Scientist: What surface does this minibinder cover on its target, a Mov34/MPN/PAD-1 family protein from Herminiimonas?

Target: MTALHRWMWHWSDLDVTLYVHTSVASFFENHRQEQGGHERGGQLFVDVTRPNGLWLVEATGPHLNDKSGPTWLEMDLKRCREEIEEANARGLRLIGYWHSHPEHVPALSGQDIKSLTKFSQRNTHQLPNPLAVIVGRSLSPEGIRAWIYQKRKALLAEHIEQNDGQNKF

Starting binder: MTEVQKMIAAFLLIFANNYADDDYDKKFVKKFLKAAEEVADDPEEKKKIQALQADYDTYSFEEFVKKLKEAFGL

Predicted complex (target, then binder):
Amino acid sequence: MTALHRWMWHWSDLDVTLYVHTSVASFFENHRQEQGGHERGGQLFVDVTRPNGLWLVEATGPHLNDKSGPTWLEMDLKRCREEIEEANARGLRLIGYWHSHPEHVPALSGQDIKSLTKFSQRNTHQLPNPLAVIVGRSLSPEGIRAWIYQKRKALLAEHIEQNDGQNKF
Amino acid sequence: MTEVQKMIAAFLLIFANNYADDDYDKKFVKKFLKAAEEVADDPEEKKKIQALQADYDTYSFEEFVKKLKEAFGL
């Protein structure tokens, strides 16, 4: 069976839908922050050559050279550049990043919004509207959430299950 | 929106910030246009994609983005 999405994230204000490939969905579910652990994170890559538009097809894992604490993460710049170059060579493009949070249902803090603002300002030419995915500890759909940063705001996605609405009879 | 329009909108979301002339990846654009042509059911959309396939290599990225927006009303 070829690639399927596990769920979608939809932003009504932007009329944008992001299809989350099953491998990436599983990746997030396997990277919840451990009890007493530090934040972990990586980069997110999309494939726009698939049907229906935007597909989240790759997430990179934590790296030994990253710096972190229980509530903060600083990814190593060299690994980030190498990951982007390798992904670009495969026809994929950076859309944003993910990181874990110690709470069950993640929410963006004021500090998270400041970080997205700085990221957007530094990357206006490459990625002014970054995606942020936060992986919390809850096993419910609310435990893994996505935002797109636009115009100094972080817009929360609606979670849409792949099979929701099918077979309701 | 048609499947092609969804693909074009996604492309524009990701790559609008590459509007500067320097990082135009024509090999990637060729692959993108081929993928869009393969999903096109509407003959008029297919013709628009085919015109871009013939000419994209002669455009700057800024011109290519402008042509995409004009062709698909985006």
């Amino acid at each position: 069976m070829t690639a399927l999405h596990r769920w979608m994230w939809h932003w009504s204000d932007l009329d944008v839908t992001l299809y989350v490939h099953t491998s990436v969905a599983s990746f997030f579910e396997n990277h919840r922050q451990e009890q007493g652990g530090h934040e972990r994170g990586g980069q997110l890559f999309v494939d726009v050559t698939r049907p229906n538009g935007l597909w989240l097809v790759e997430a990179t894992g934590p790296h030994l050279n990253d710096k972190s604490g229980p509530t903060w993460l600083e990814m190593d710049l060299k690994r980030c550049r190498e990951e982007i170059e390798e992904a670009n060579a495969r026809g994929l493009r950076l859309i944003g990043y993910w990181h874990s949070h110690p709470e069950h249902v993640p929410a963006l803090s004021g500090q998270d919004i400041k970080s997205l603002t700085k990221f957007s300002q530094r990357n206006t030419h490459q990625l002014p509207n970054p995606l942020a995915v936060i992986v919390g500890r809850s096993l419910s759909p609310e435990g893994i959430r996505a935002w797109i940063y636009q115009k100094r705001k972080a817009l929360l996605a609606e979670h849409i299950e792949q099979n929701d609405g099918q077979n309701k009879f | 929106m048609t499947e092609v329009q969804k693909m074009i909108a996604a492309f524009l979301l990701i790559f609008a910030n590459n509007y500067a002339d320097d990082d135009y990846d024509k090999k990637f654009v060729k692959k993108f246009l081929k993928a869009a042509e393969e999903v096109a059911d509407d003959p008029e959309e297919k013709k628009k994609i085919q015109a871009l396939q013939a000419d994209y290599d002669t455009y700057s990225f800024e011109e290519f983005v402008k042509k995409l927006k004009e062709a698909f009303g985006l």

Colleague: Two binder helices cover a patch of strands and loops, where the target's hydrophobic V16, V46, V48, L54 and I95 lie beside polar T49, N52 and R93. Every structure and outcome here is a computed prediction, with no laboratory measurement behind it.

Scientist: The first candidate changes the binder's K to R at position 6, F to Y at 28 and F to T at 32. K6 touches target N52, both rings touch V48 and T49, and F28 also reaches G91 and R93.

Colleague: It ranks worse than the start, with no reliable placement. Added polarity beside V48 may hurt, but the substitutions cannot be judged separately.

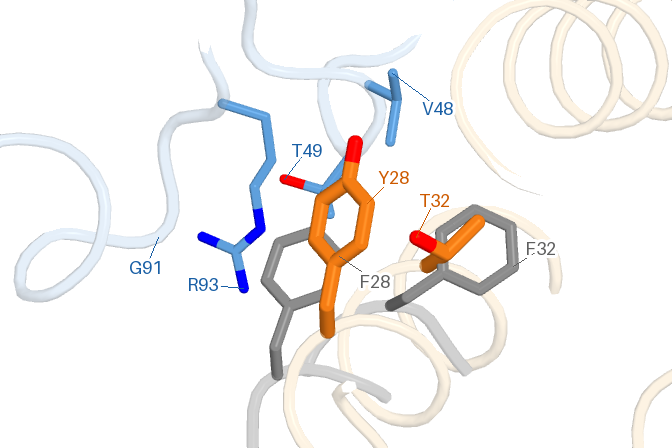
F to Y at 28 and F to T at 32 near target V48, T49, G91 and R93, with old side chains gray, new ones orange and target residues blue. Here and below, any dashes link polar atoms that lie close in one sampled model; the text follows the consensus of the predictions, so the two can differ.

Scientist: What about F to Q at position 32 alone, changing that ring against target V48 and T49?

Colleague: Again worse, and the binding mode is uncertain. A polar amide probably covers valine less well than a broad hydrophobic ring.

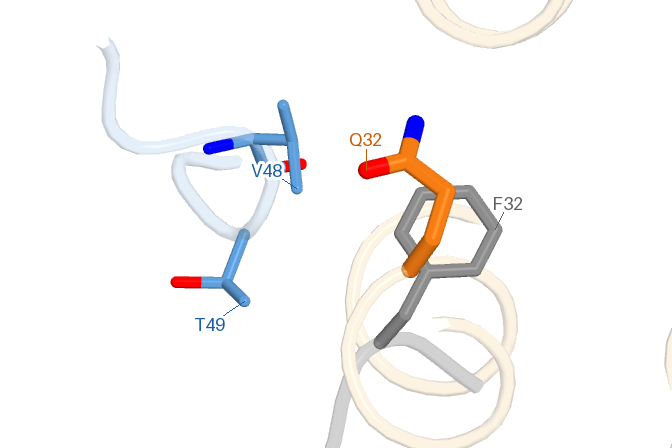
F to Q at 32, beside target V48 and T49.

Scientist: Binder L13 rests on target V16. And L to M at position 13?

Colleague: The ranking hardly moves, so the start remains the running best. Methionine keeps V16 and reaches I148, apparently an even hydrophobic trade.

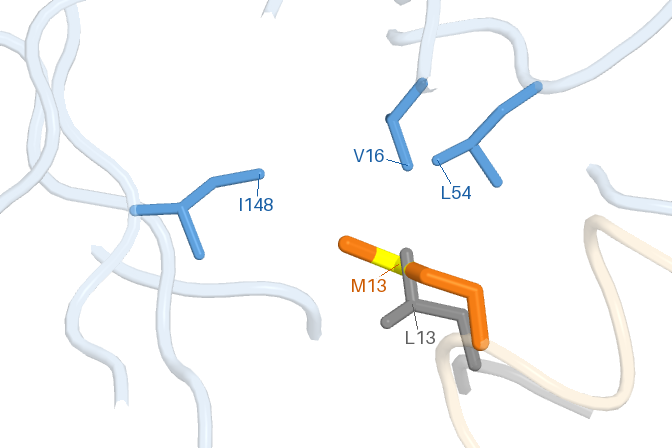
L to M at 13, with target V16, L54 and I148.

Scientist: Take A to L at position 10, N to H at 17 and F to V at 28. A10 meets target G53 and L54, N17 grazes T124, H125 and P128, and F28 lies against V48, T49, G91 and R93.

Colleague: That ranks worse, without a trustworthy pose. Leucine might crowd its site, or valine leave a gap.

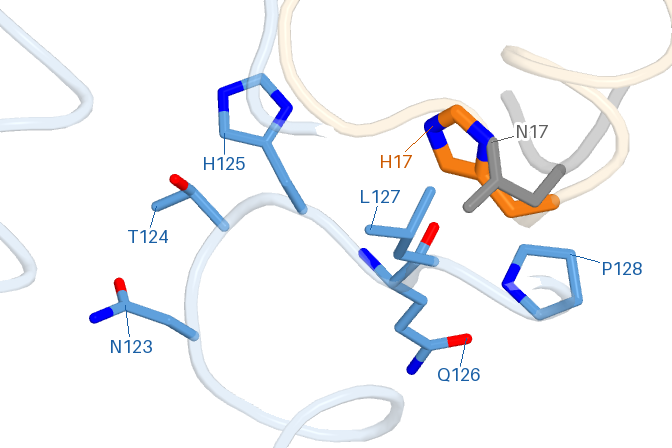
N to H at 17, near target T124, H125 and P128.

Scientist: A9, on the first helix, has no lasting target contact. What does A to K at position 9 do?

Colleague: It ranks better and becomes the running best. Lysine forms a salt bridge with target D15 and hydrogen bonds to the L14 and D15 backbone. Its length and positive charge seem to suit this acidic spot.

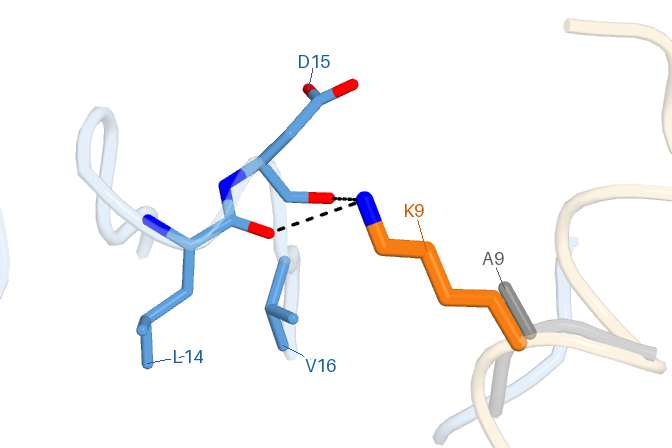
A to K at 9, with target L14, D15 and V16.

Scientist: With K9 kept, A10 touches target V48, G53 and L54. How about A to R at position 10?

Colleague: The candidate falls below the running best and has no dependable pose. A long, charged side chain probably cannot fit this close, nonpolar site.

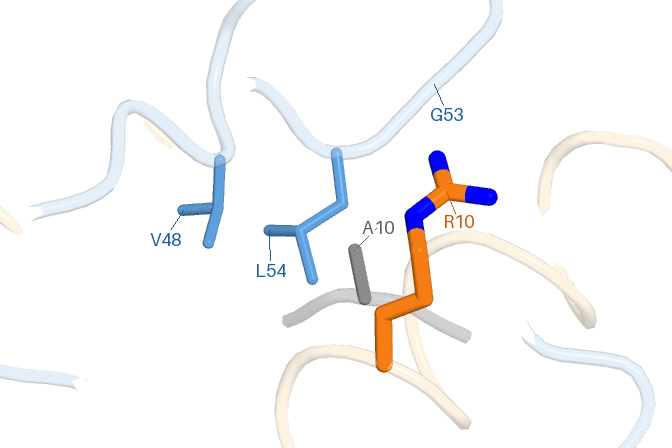
A to R at 10, facing target V48, G53 and L54.

Scientist: Consider E to F at position 3, K to W at 6 and A to M at 16. E3 and K6 touch target N52, K6 hydrogen bonds to F169's backbone, and A16 brushes P128.

Colleague: Far worse, with the placement unresolved. Large hydrophobic groups may be ill suited to that polar edge, though no single substitution can be blamed.

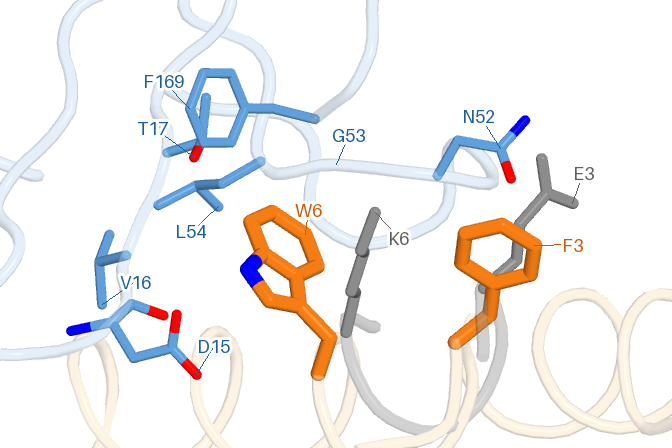
K to W at 6 and E to F at 3, near target N52 and F169.

Scientist: And A to V at position 20, D to N at 23 and F to R at 28? A20 has no stable contact, D23 skims target H125, and F28 meets V48, G91 and R93.

Colleague: This ranks far worse and yields no credible pose. One possible cause is repulsion between the new arginine and target R93.

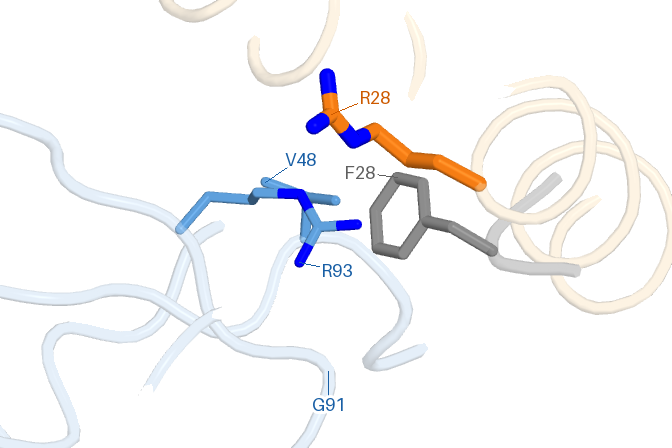
F to R at 28, near target V48, G91 and R93.

Scientist: In the running best, L13 touches target N129. What of L to F at position 13?

Colleague: It ranks far better and is carried forward. The ring lies against target V16, L54 and I148. Broad and rigid, it plausibly fills this hydrophobic hollow better than leucine or flexible methionine.

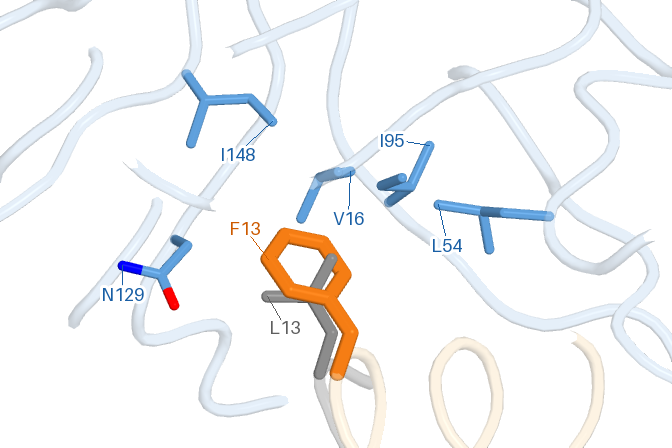
L to F at 13, among target V16, L54, I95, N129 and I148.

Scientist: Y24, in a binder loop, makes no consistent target contact. Suppose Y to S at position 24.

Colleague: The result is a worse ranking. Serine only grazes target R93, while binder F11 gains V48 and F13 loses I148. The contacts offer no clear cause; perhaps tyrosine supports the binder's own shape.

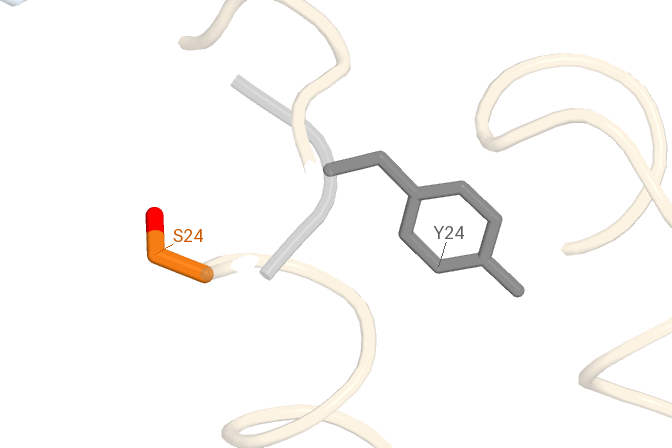
Y to S at 24, with the old binder overlaid on the new pose and no target residue near enough to draw.

Scientist: F32 still covers target V48 and T49. How does F to V at position 32 fare?

Colleague: It ranks worse. Valine scarcely reaches either, and binder K6 loses its hydrogen bond to target F169. Hydrophobicity without reach seems insufficient here.

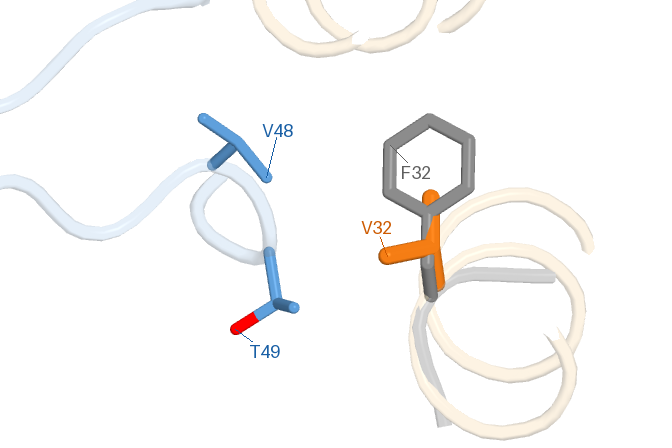
F to V at 32, opposite target V48 and T49.

Scientist: Now I to V at position 14, with F to Y at both 15 and 28. I14 contacts target V46, L54, R93 and I95, F15 brushes R93, and F28 meets V48, G91 and R93.

Colleague: Together they rank worse. On the target, V14 trades I95 for V48, Y15 touches V48 and R93, and Y28 leaves V48 and hydrogen bonds to N88's backbone. Binder F13 gains I95, but K6 loses its F169 bond. Partly burying hydroxyls may cost more than the new bond returns.

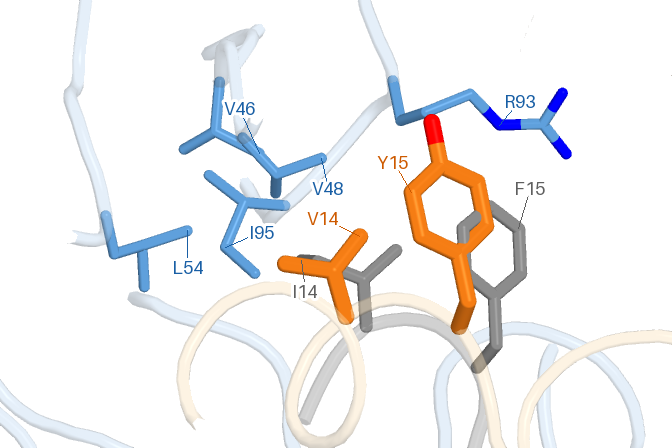
I to V at 14 and F to Y at 15, near target V48, L54 and R93.

Scientist: Binder D25 forms a salt bridge with target R93. What follows from D to R at position 25?

Colleague: A worse ranking. Arginine finds no steady partner, although binder I14 picks up target V48 and Y24 picks up N88. Replacing attraction with like charges is the probable cost.

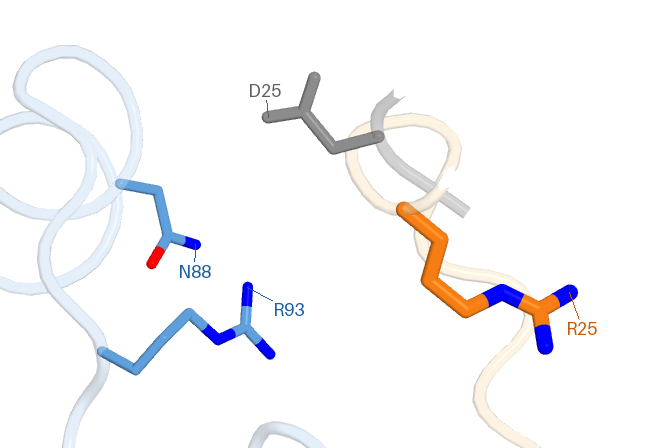
D to R at 25, with target N88 and R93.

Scientist: Then M to F at position 7, D to Q at 25 and F to R at 32? M7 lies along target T49, R50 and P51, D25 pairs with R93, and F32 covers V48 and T49.

Colleague: The combination ranks far worse, with no convincing placement. It removes both the acid and the ring at 32, each costly to replace alone, so phenylalanine's effect at 7 is unknown.

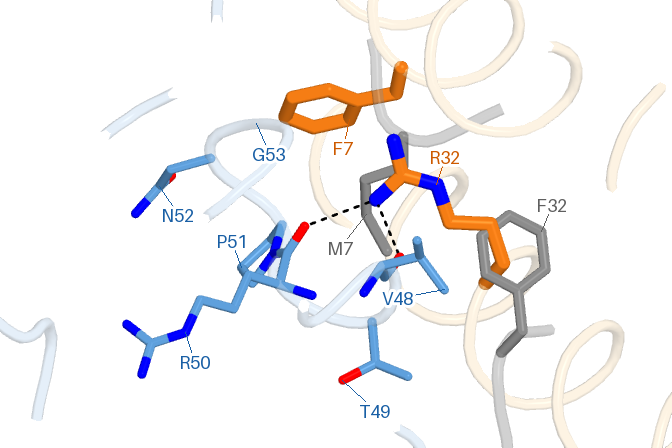
M to F at 7 and F to R at 32, along target V48, T49, R50 and P51.

Scientist: What about E to T at position 3, A to V at 10 and D to S at 23? E3 grazes target P51 and N52, A10 meets V48, G53 and L54, and D23 has no persistent contact.

Colleague: Far worse than the running best. T3 and S23 hold no steady contact, and V10 keeps V48 and L54 but loses G53. Binder K6 loses N52, M7 loses R50, and F13 trades L54 for L14. Valine's bulk may displace the helix, though it is not tested alone.

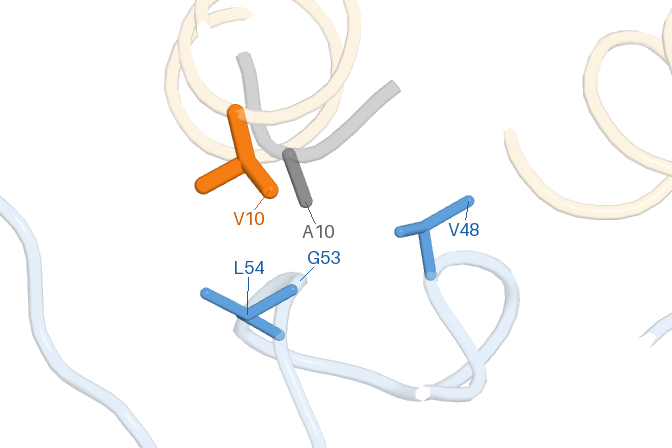
A to V at 10, against target V48, G53 and L54.

Scientist: Take E to S at position 3, I to V at 14 and F to L at 28. E3 skims target P51 and N52, I14 contacts V46, L54, R93 and I95, and F28 touches V48, G91 and R93.

Colleague: This ranks better, and all three are kept. Serine hydrogen bonds to target N52's side chain and backbone, V14 meets V48, L54 and R93, and L28 preserves the ring's contacts. Binder K6 now rests on F169, F11 gains V48 and F13 gains I95, while A10 loses V48. Smaller side chains may let the helices settle, but the credit cannot be divided.

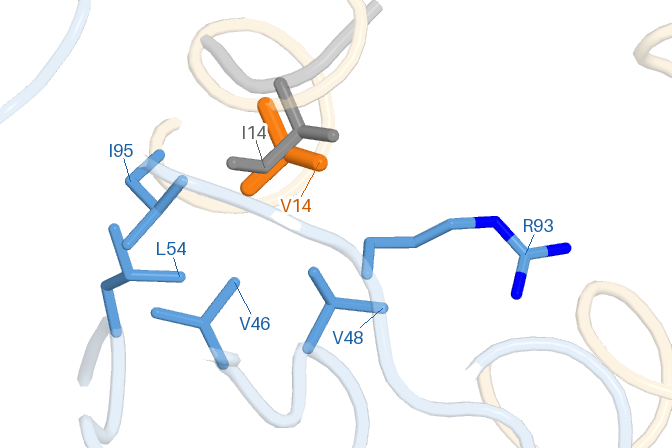
I to V at 14, among target V46, V48, L54, R93 and I95.

Scientist: And K to R at position 6, A to G at 10 and K to E at 31? K6 touches target N52 and hydrogen bonds to F169, A10 meets G53 and L54, and K31 touches T49.

Colleague: The ranking is about level, so none is retained. R6 hydrogen bonds to target N52's backbone instead, while G10 only grazes L54 and E31 only brushes T49. Binder S3 nestles against N52 and V39 reaches P51, but K9 loses its D15 backbone bond and F13 loses L54. Gains and losses seem to cancel.

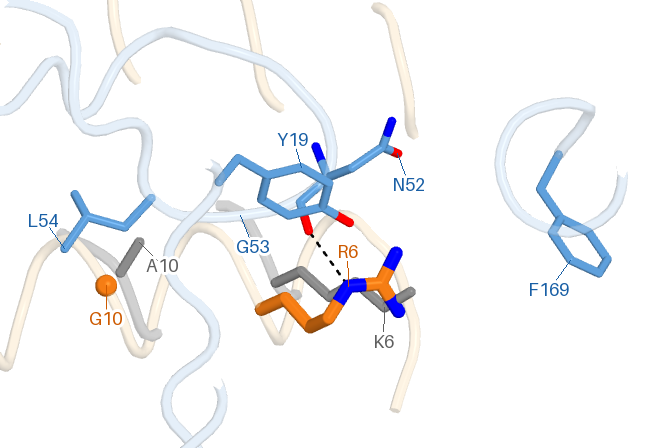
K to R at 6 and A to G at 10, near target N52, G53, L54 and F169.

Scientist: Which design is best overall?

Colleague: The one carrying S3, K9, F13, V14 and L28. It ranks far better than the start, with a confidently predicted interface.

Final binder: MTSVQKMIKAFLFVFANNYADDDYDKKLVKKFLKAAEEVADDPEEKKKIQALQADYDTYSFEEFVKKLKEAFGL

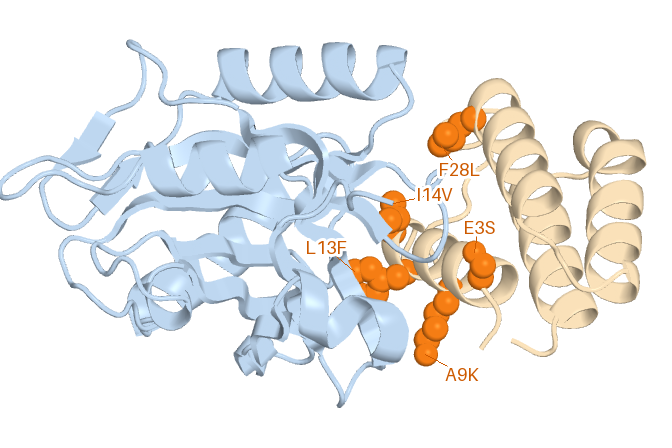
The whole final complex, with the target pale blue, the binder pale orange and side chains that differ from the start as orange spheres.

Scientist: So what does this target want from a binder?

Colleague: The predictions favor hydrophobic packing flanked by complementary charges. Binder position 13 wants a ring against target V16, L54, I95 and I148, and position 32 a ring over V48. Lysine at 9 suits target D15, and aspartate at 25 suits R93. Serine at 3, bonding to N52, and aliphatic residues at 14 and 28, near V48 and R93, are supported only as a group.

They also favor a small residue at 10 and keeping tyrosine at 24. Avoid bulk at 10, small or polar replacements at 32, and positive charge facing target R93.